# Side-chain substitutions in a minibinder against MraZ

A binder at this site on MraZ, a transcriptional regulator from candidate-phyla bacteria, faced a mixed chemical surface. Aliphatic and aromatic side chains lay among glutamates and arginines, spread over strands, loops and helices. Covering such a surface means shielding its oily parts from water without stranding a charge away from both solvent and partners.

Target sequence, possibly one domain of the protein: MLIGQYETSISVKRRVAVPSKFRKILGKKLIIARFYEGCLVMVGASGWDKLVTRLGSKSQTVTASVRDTDRFILGSAFEAEPDNQGRIIIPSVLTDYASIKDKVIFIGLMDRVEIWDRDTWQTREKEIGEYAGYLLERIAKDHRS

Starting minibinder, 63 residues: MTRKEAVKVILNFALGREVSAESFEEALEILGIDYDGTTVFRLLKIGLRELKEVEKEEREANQ

Structure prediction before any mutation:
Amino acid sequence: MLIGQYETSISVKRRVAVPSKFRKILGKKLIIARFYEGCLVMVGASGWDKLVTRLGSKSQTVTASVRDTDRFILGSAFEAEPDNQGRIIIPSVLTDYASIKDKVIFIGLMDRVEIWDRDTWQTREKEIGEYAGYLLERIAKDHRS
Amino acid sequence: MTRKEAVKVILNFALGREVSAESFEEALEILGIDYDGTTVFRLLKIGLRELKEVEKEEREANQ
């Protein structure tokens, strides 16, 4: 089970350490692609086949923009293998897509990993997450009589 | 798990807080979230929407 959020630095040559928890689950052959919301997705070799099937499902109700996004995702895949220190190089086409600068967040979502530019993620979390956190505290207080 | 508890689990997960895999899976099922093709950011948006609905229901129940 891929769970957790891990921040790390990415070098100017686009080398980044993959969290060891995720490497142990995903294996040595990693596949990285563009994903929804301007992030990247990372899976193991078997996970890629599953992801392709889920995104290309015939039962999916789709608009033209969703179909274009699916083709964009599926056509962008790159294989990577971690070095002895658990680091990979992310191609510039992918770091440019995700606007990755100097820090990334690896986020486990059960069967896949998302890779976000740290500043992009913080901006989106700030826009929505601060209000969500506020409401969570209100509901927690109501739960406690 | 109640719907209110499921919303808390989804939001805590999306905010990077520790949740168990079992709780997360149960929360997805209770809220009817199709987790395929989603991102953590979309879970944050869905969780916020559901939390607002819980708050509204509680406010209306107090009338």
């Amino acid at each position: 089970m891929l769970i957790g959020q891990y921040e790390t630095s990415i070098s100017v040559k686009r080398r980044v350490a993959v969290p060891s928890k995720f490497r142990k689950i995903l294996g040595k052959k990693l596949i990285i692609a563009r994903f929804y919301e301007g992030c990247l997705v990372m899976v193991g070799a078997s996970g890629w086949d599953k992801l392709v099937t889920r995104l290309g499902s015939k039962s999916q109700t789709v608009t033209a923009s969703v179909r274009d996004t699916d083709r964009f995702i599926l056509g962008s895949a790159f294989e990577a293998e971690p070095d002895n220190q658990g680091r990979i190089i992310i191609p510039s086409v992918l770091t440019d897509y995700a606007s990755i600068k100097d820090k990334v967040i690896f986020i486990g979502l059960m069967d896949r990993v998302e890779i976000w530019d740290r500043d992009t993620w913080q901006t989106r979390e700030k826009e929505i997450g601060e209000y969500a956190g506020y409401l969570l505290e209100r509901i927690a207080k109501d739960h406690r009589s | 798990m109640t719907r209110k508890e499921a919303v808390k689990v989804i939001l805590n997960f999306a905010l990077g807080r520790e949740v168990s895999a079992e709780s997360f899976e149960e929360a997805l099922e209770i809220l009817g979230i199709d987790y395929d093709g989603t991102t953590v950011f979309r879970l944050l948006k869905i969780g916020l929407r559901e939390l607002k609905e819980v708050e509204k229901e509680e406010r209306e129940a107090n009338q």

All structures and changes in binding described here were computed, and none was measured. Each variant was built from and compared with the working design, meaning the best design up to that point.

## G16L

With G16L, the binder was predicted to be looser than the starting design, which was kept. The binder's loop residue Gly16 had only grazed target Gln5. The variant could not be placed reliably on the target, so its contacts offered no explanation.

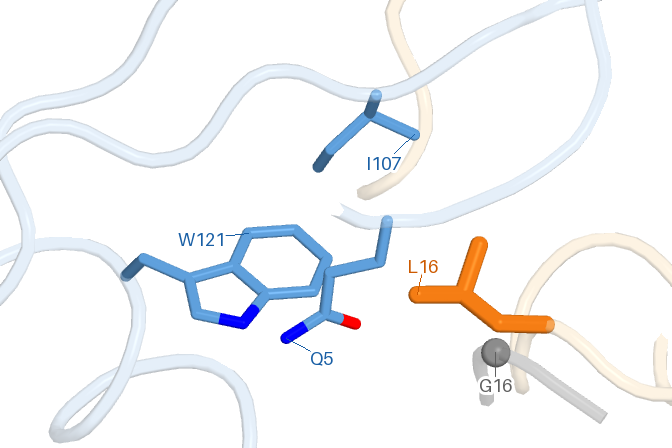
G16L near target Gln5, Ile107 and Trp121, with the old side chain in gray, the new one in orange and target residues in blue. Dashes in these pictures mark polar contacts in a single prediction; a bond that most other predictions lack is treated as absent in the text.

## G37W + L44H

In the G37W + L44H variant, predicted binding was far weaker, and both substitutions were dropped. Binder Gly37 had brushed target Tyr36 from a loop, while Leu44 in the binder's third helix had rested against target Ile128 and Gly129. No dependable complex emerged. A bulky indole in the loop or a polar ring replacing leucine could have been responsible.

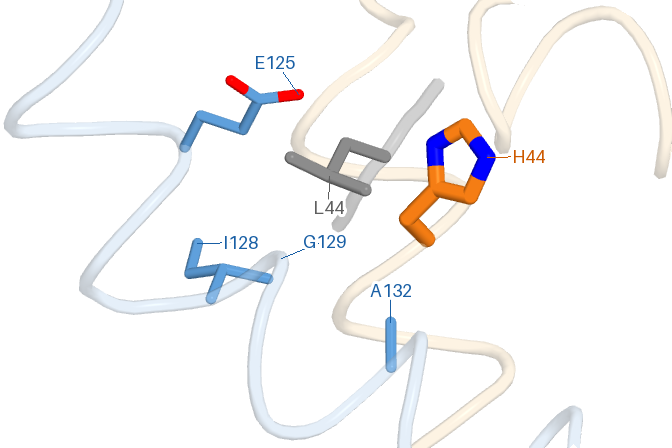
L44H, laid onto the earlier design's pose, with target Glu125, Ile128, Gly129 and Ala132.

## V54Y + E55D

Modeling suggested that, upon V54Y + E55D, the binder roughly retained its affinity, and the pair was not adopted. Binder Val54 had lacked a steady partner, and tyrosine only skimmed target Ile139. Binder Asp55 preserved the glutamate's salt bridge to target Arg138 and also met Leu135, so either acid seemed able to reach the arginine.

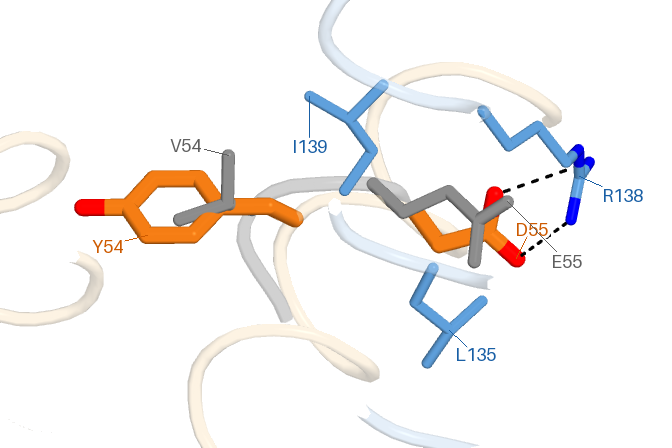
V54Y and E55D with target Leu135, Arg138 and Ile139.

## F13L

Recognition of the target was expected to improve with F13L, and this variant became the working design. In the binder's first helix, Phe13 had leaned on target Leu109, whereas leucine reached Ile3 and Met110 as well. A branched aliphatic side chain may have fitted this nonpolar patch better than a flat ring. Among other shifts, binder Glu18 gained a salt bridge to target Lys21, and binder Arg42 lost its bridge to target Glu37.

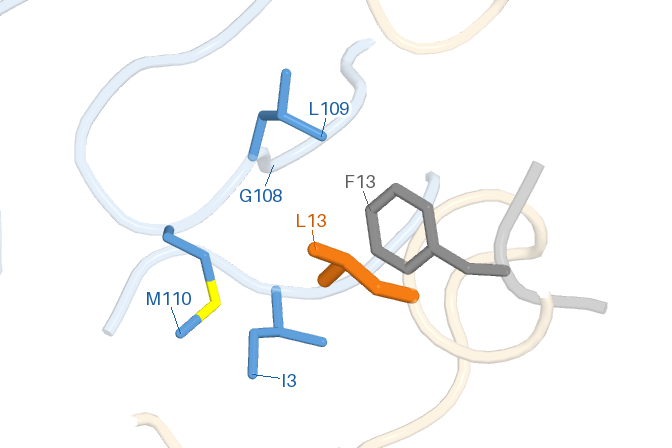
F13L with target Ile3, Gly108, Leu109 and Met110.

## G16Q + V19M + L48V

G16Q + V19M + L48V left predicted binding on par with the working design and was not carried forward. Binder Gln16 hydrogen-bonded to the backbone of target Gly4 and Gly108, where glycine had made only glancing contact nearby. Binder Met19 stayed peripheral, like the valine before it. Binder Val48 kept leucine's contacts with target Ile128, Tyr131 and Ala132 and added Leu135. Losses elsewhere, including the backbone hydrogen bond from binder Ala14 to target Gln5, may have offset these gains.

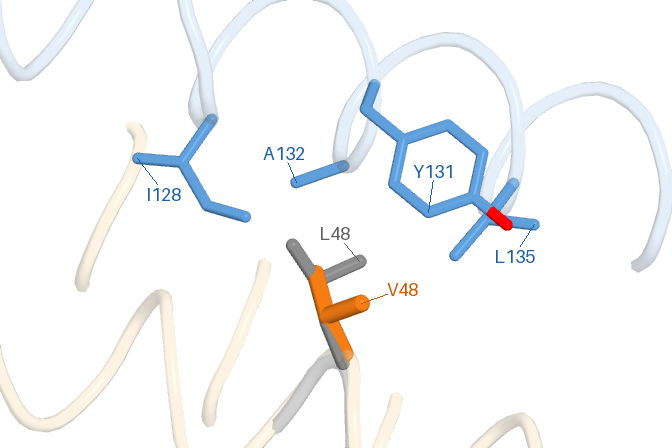
L48V, with the old binder laid onto the new pose, beside target Ile128, Tyr131, Ala132 and Leu135.

## L44R

In the L44R variant, the modeled association was stronger, and the substitution was kept. Binder Leu44 had lain against target Trp121 and Ile128. Arginine held those contacts and added a salt bridge to target Glu125. It probably suited this boundary between oily and acidic surface because its hydrocarbon stem could stand in for leucine while its charged tip met the carboxylate.

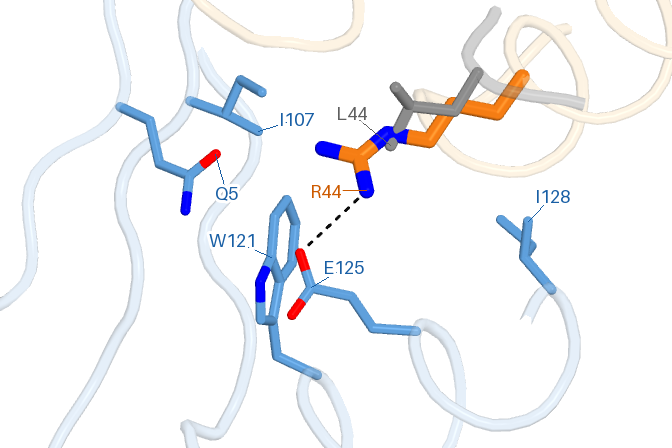
L44R with target Gln5, Ile107, Trp121, Glu125 and Ile128.

## L15F + G16L

Modeling suggested that the binder gained affinity upon L15F + G16L, and both substitutions entered the working design. Binder Phe15 kept leucine's contact with target Leu136 and extended to Ala132. Binder Leu16 settled against target Gln5 and Ile107, which glycine had scarcely reached, so more nonpolar surface was probably buried.

G16L alone had been unfavorable in the starting design. Its effect may have depended on the neighboring phenylalanine or on the intervening F13L and L44R, and neither member of the pair could be credited separately.

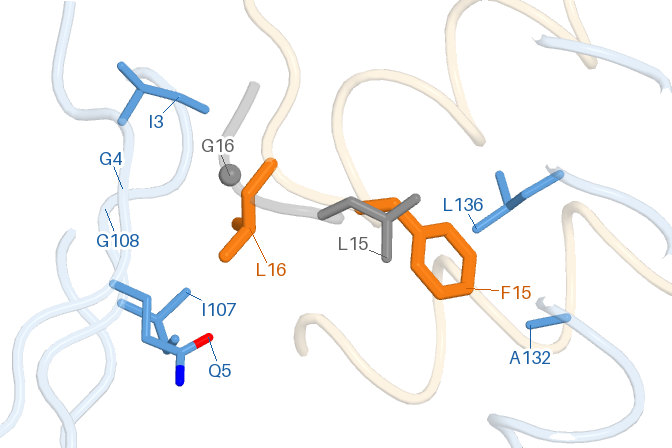
L15F and G16L with target residues including Gln5, Ile107, Ala132 and Leu136.

## T38V + F41S + V54I

With T38V + F41S + V54I, recognition was expected to deteriorate sharply, and the variant was discarded. Binder Phe41 had nestled among target Trp116, Trp121, Arg124 and Glu125, but serine found no lasting partner. Binder Val38 lacked the backbone hydrogen bond that threonine had made to target Arg112, and binder position 54 remained off the interface. Losing the ring was a plausible cause, though it was not separated from the other changes.

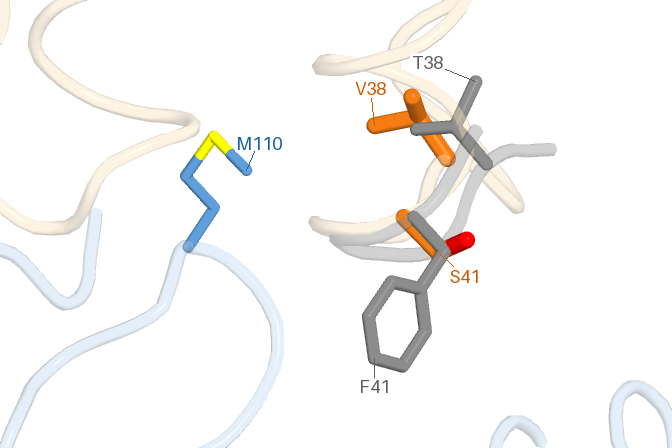
F41S and T38V, with the old binder laid onto the new pose, and target Met110.

## F41A + R42W + R44L

F41A + R42W + R44L gave a binder predicted to be far looser, so the working design stood. The substitutions removed binder Phe41 from the target's tryptophans, along with the binder arginines that had paired with target Glu37 and Glu125. With no trustworthy bound arrangement, the damage could not be divided between lost ring packing and lost charge pairing.

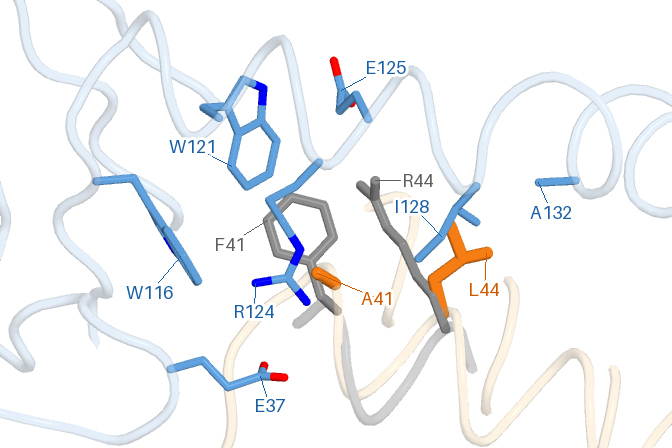
F41A and R44L, laid onto the earlier design's pose, with target residues including Glu37, Trp116, Trp121 and Glu125.

## E18W + L48K

In the E18W + L48K variant, computed binding was weaker, and neither substitution was kept. Binder Trp18 lay against target Met1, which glutamate had only brushed. Binder Lys48 met target Tyr131 but gave up leucine's contacts with Ala132 and Leu135, while binder Leu51 lost target Leu135 and Ile139. A charge may have been a poor match for this largely nonpolar helix face, although L48K was not tested alone.

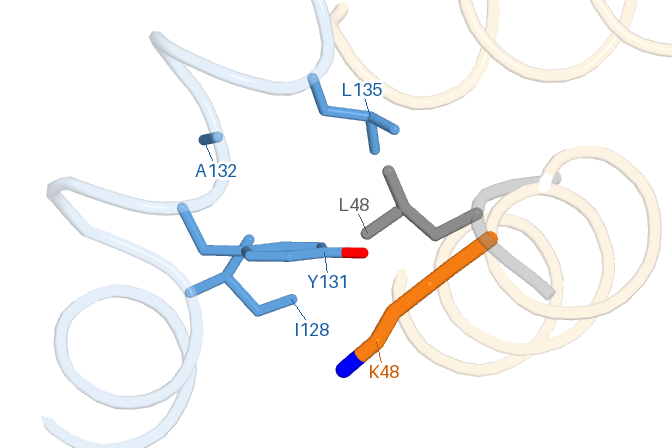
L48K with target Ile128, Tyr131, Ala132 and Leu135.

## L11A + L13P

Modeling suggested a large loss of affinity upon L11A + L13P, which was rejected. Binder Leu11 had touched target Ile139, and binder Leu13 had covered target Leu109 and Met110. The variant had no convincing placement. Alanine offers little nonpolar surface, and proline lacks the amide hydrogen that a helix uses, so both the packing and the shape of the first helix may have suffered.

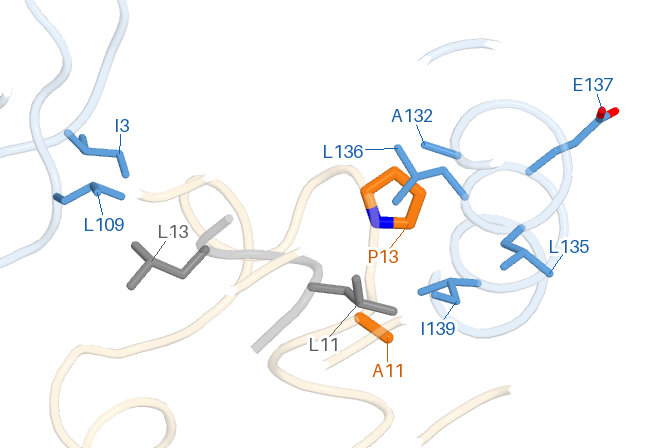
L11A and L13P, laid onto the earlier design's pose, with target residues including Ile3, Leu109, Leu136 and Ile139.

## F41Y

Recognition was expected to continue essentially unaltered with F41Y, and the working design kept phenylalanine. Binder Tyr41 stayed against target Trp116 and Arg124 and hydrogen-bonded to Glu127, but lost the earlier contacts with Trp121 and Glu125. The new polar bond may have roughly repaid the lost packing.

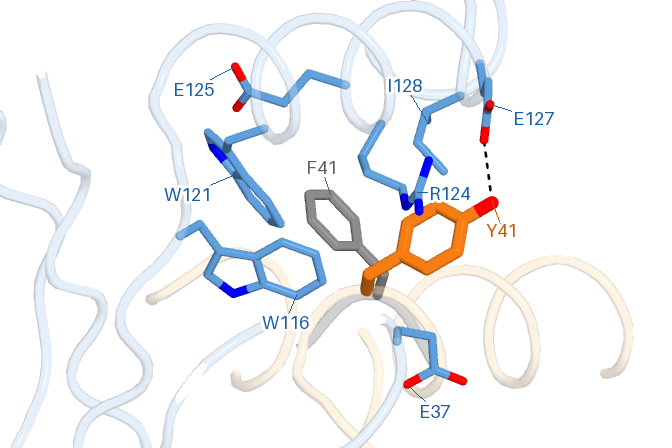
F41Y with target residues including Trp116, Trp121, Arg124 and Glu127.

## L16E

L16E was predicted to loosen the binder and was set aside. Binder Leu16 had rested on target Gln5 and Ile107. Glutamate kept the Ile107 contact and hydrogen-bonded to the backbone of target Gly4, while binder Arg42 lost its salt bridge to target Glu37. The hydrogen bond probably did not cover the cost of drawing a carboxylate out of water without a positive partner.

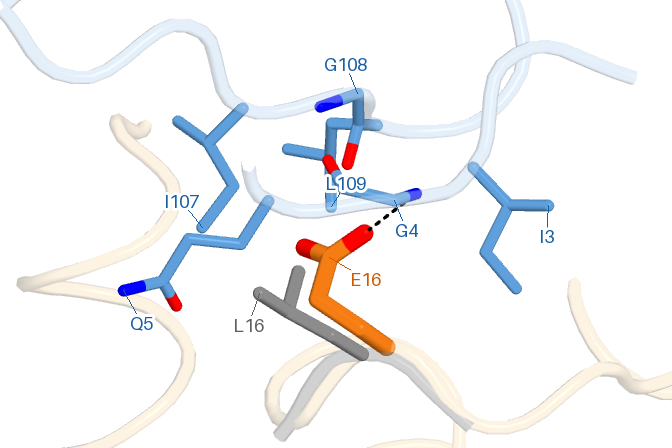
L16E with target residues including Gly4, Gln5 and Ile107.

## V40K

In the V40K variant, the predicted association was far weaker, and valine was retained. Binder Val40 had sat against target Leu109, Glu114 and Trp121, its backbone hydrogen-bonded to Glu114. Lysine kept that bond, lay along target Ile107, Leu109 and Trp121, and even formed a salt bridge to Glu125. The contacts alone therefore did not explain the result. Confining a long, charged side chain in a mostly nonpolar space may have cost more than the bridge returned.

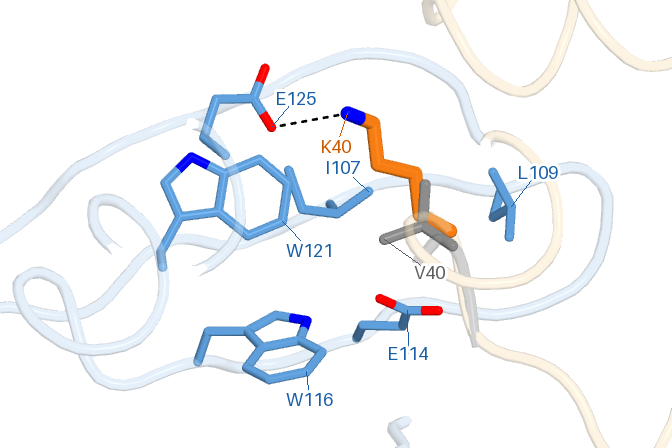
V40K with target Ile107, Leu109, Glu114, Trp116, Trp121 and Glu125.

## G37Q + F41Y + E55D

Modeling suggested that the binder gained affinity upon G37Q + F41Y + E55D, and all three were carried forward. Binder Gln37 rested against target Tyr36, which glycine had only grazed. Binder Tyr41 kept target Trp116 and Arg124, traded Trp121 and Glu125 for Ile128, and hydrogen-bonded to Glu127. Binder Asp55 maintained the bridge to target Arg138 and touched Ile139, though it lay near the like charge of Asp142.

F41Y alone, and E55D alongside V54Y, had made little difference. That left G37Q or the combination as possible sources of the gain, and no variant distinguished them.

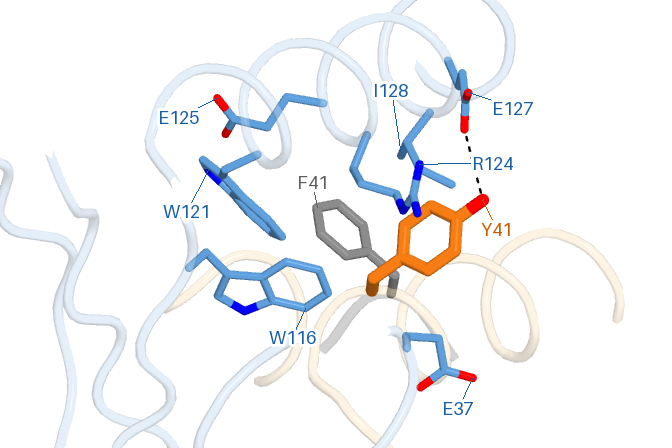
F41Y in the triple variant, with target residues including Trp116, Arg124, Glu127 and Ile128.

## L13M

With L13M, recognition was expected to stay about the same, and leucine remained. Binder Met13 kept leucine's contacts with target Leu109 and Met110 and added Met1 and Ile3, but binder Leu16 lost target Ile3. The flexible side chain may simply have redistributed packing across the patch.

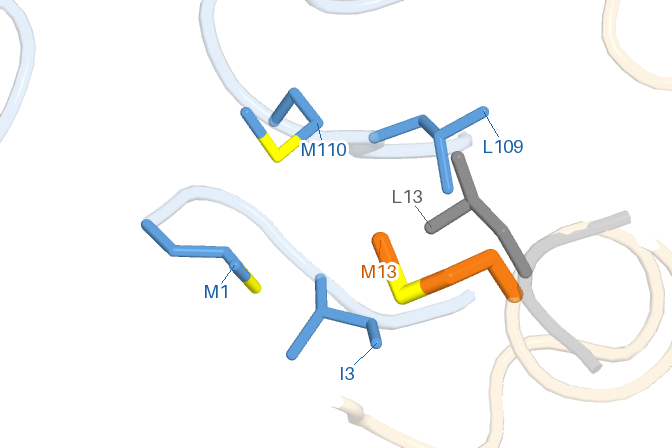
L13M with target Met1, Ile3, Leu109 and Met110.

## The resulting design

The best design carried F13L + L15F + G16L + G37Q + F41Y + L44R + E55D. It was predicted to bind far better than the starting design, and its interface was modeled with confidence.

Final sequence: MTRKEAVKVILNLAFLREVSAESFEEALEILGIDYDQTTVYRLRKIGLRELKEVDKEEREANQ

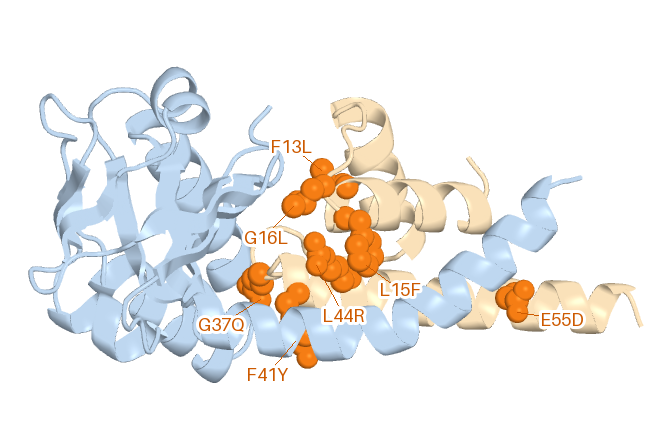
The whole final complex, with the target in pale blue, the binder in pale orange and side chains that differ from the start as orange spheres.

## What the predictions favored

The binder's third helix carried much of the interface. The predictions favored a compact nonpolar residue at binder position 40, facing target Ile107, Leu109 and Trp121, and an aromatic ring at 41, either phenylalanine or tyrosine, beside target Trp116 and Arg124. Arginine at binder position 44 combined packing with a bridge to target Glu125. Farther along, aliphatic residues at binder positions 48 and 51 covered the target helix from Ile128 to Ile139, and an acid at 55 paired with target Arg138.

Elsewhere on the binder, leucine or methionine at 13 suited target Leu109 and Met110, and Phe15 with Leu16 was favored as a pair. The binder loop from Asp34 to Thr39 supplied salt bridges to target Arg54 and Lys58, backbone hydrogen bonds to Arg112, and contact with Tyr36.

The clearest things to avoid were lysine at binder position 40 and glutamate at 16, each of which lowered predicted affinity despite a new polar contact. Combined substitutions also argued, less directly, against small residues at 41, lysine at 48, proline in the first helix, and Trp37 together with His44.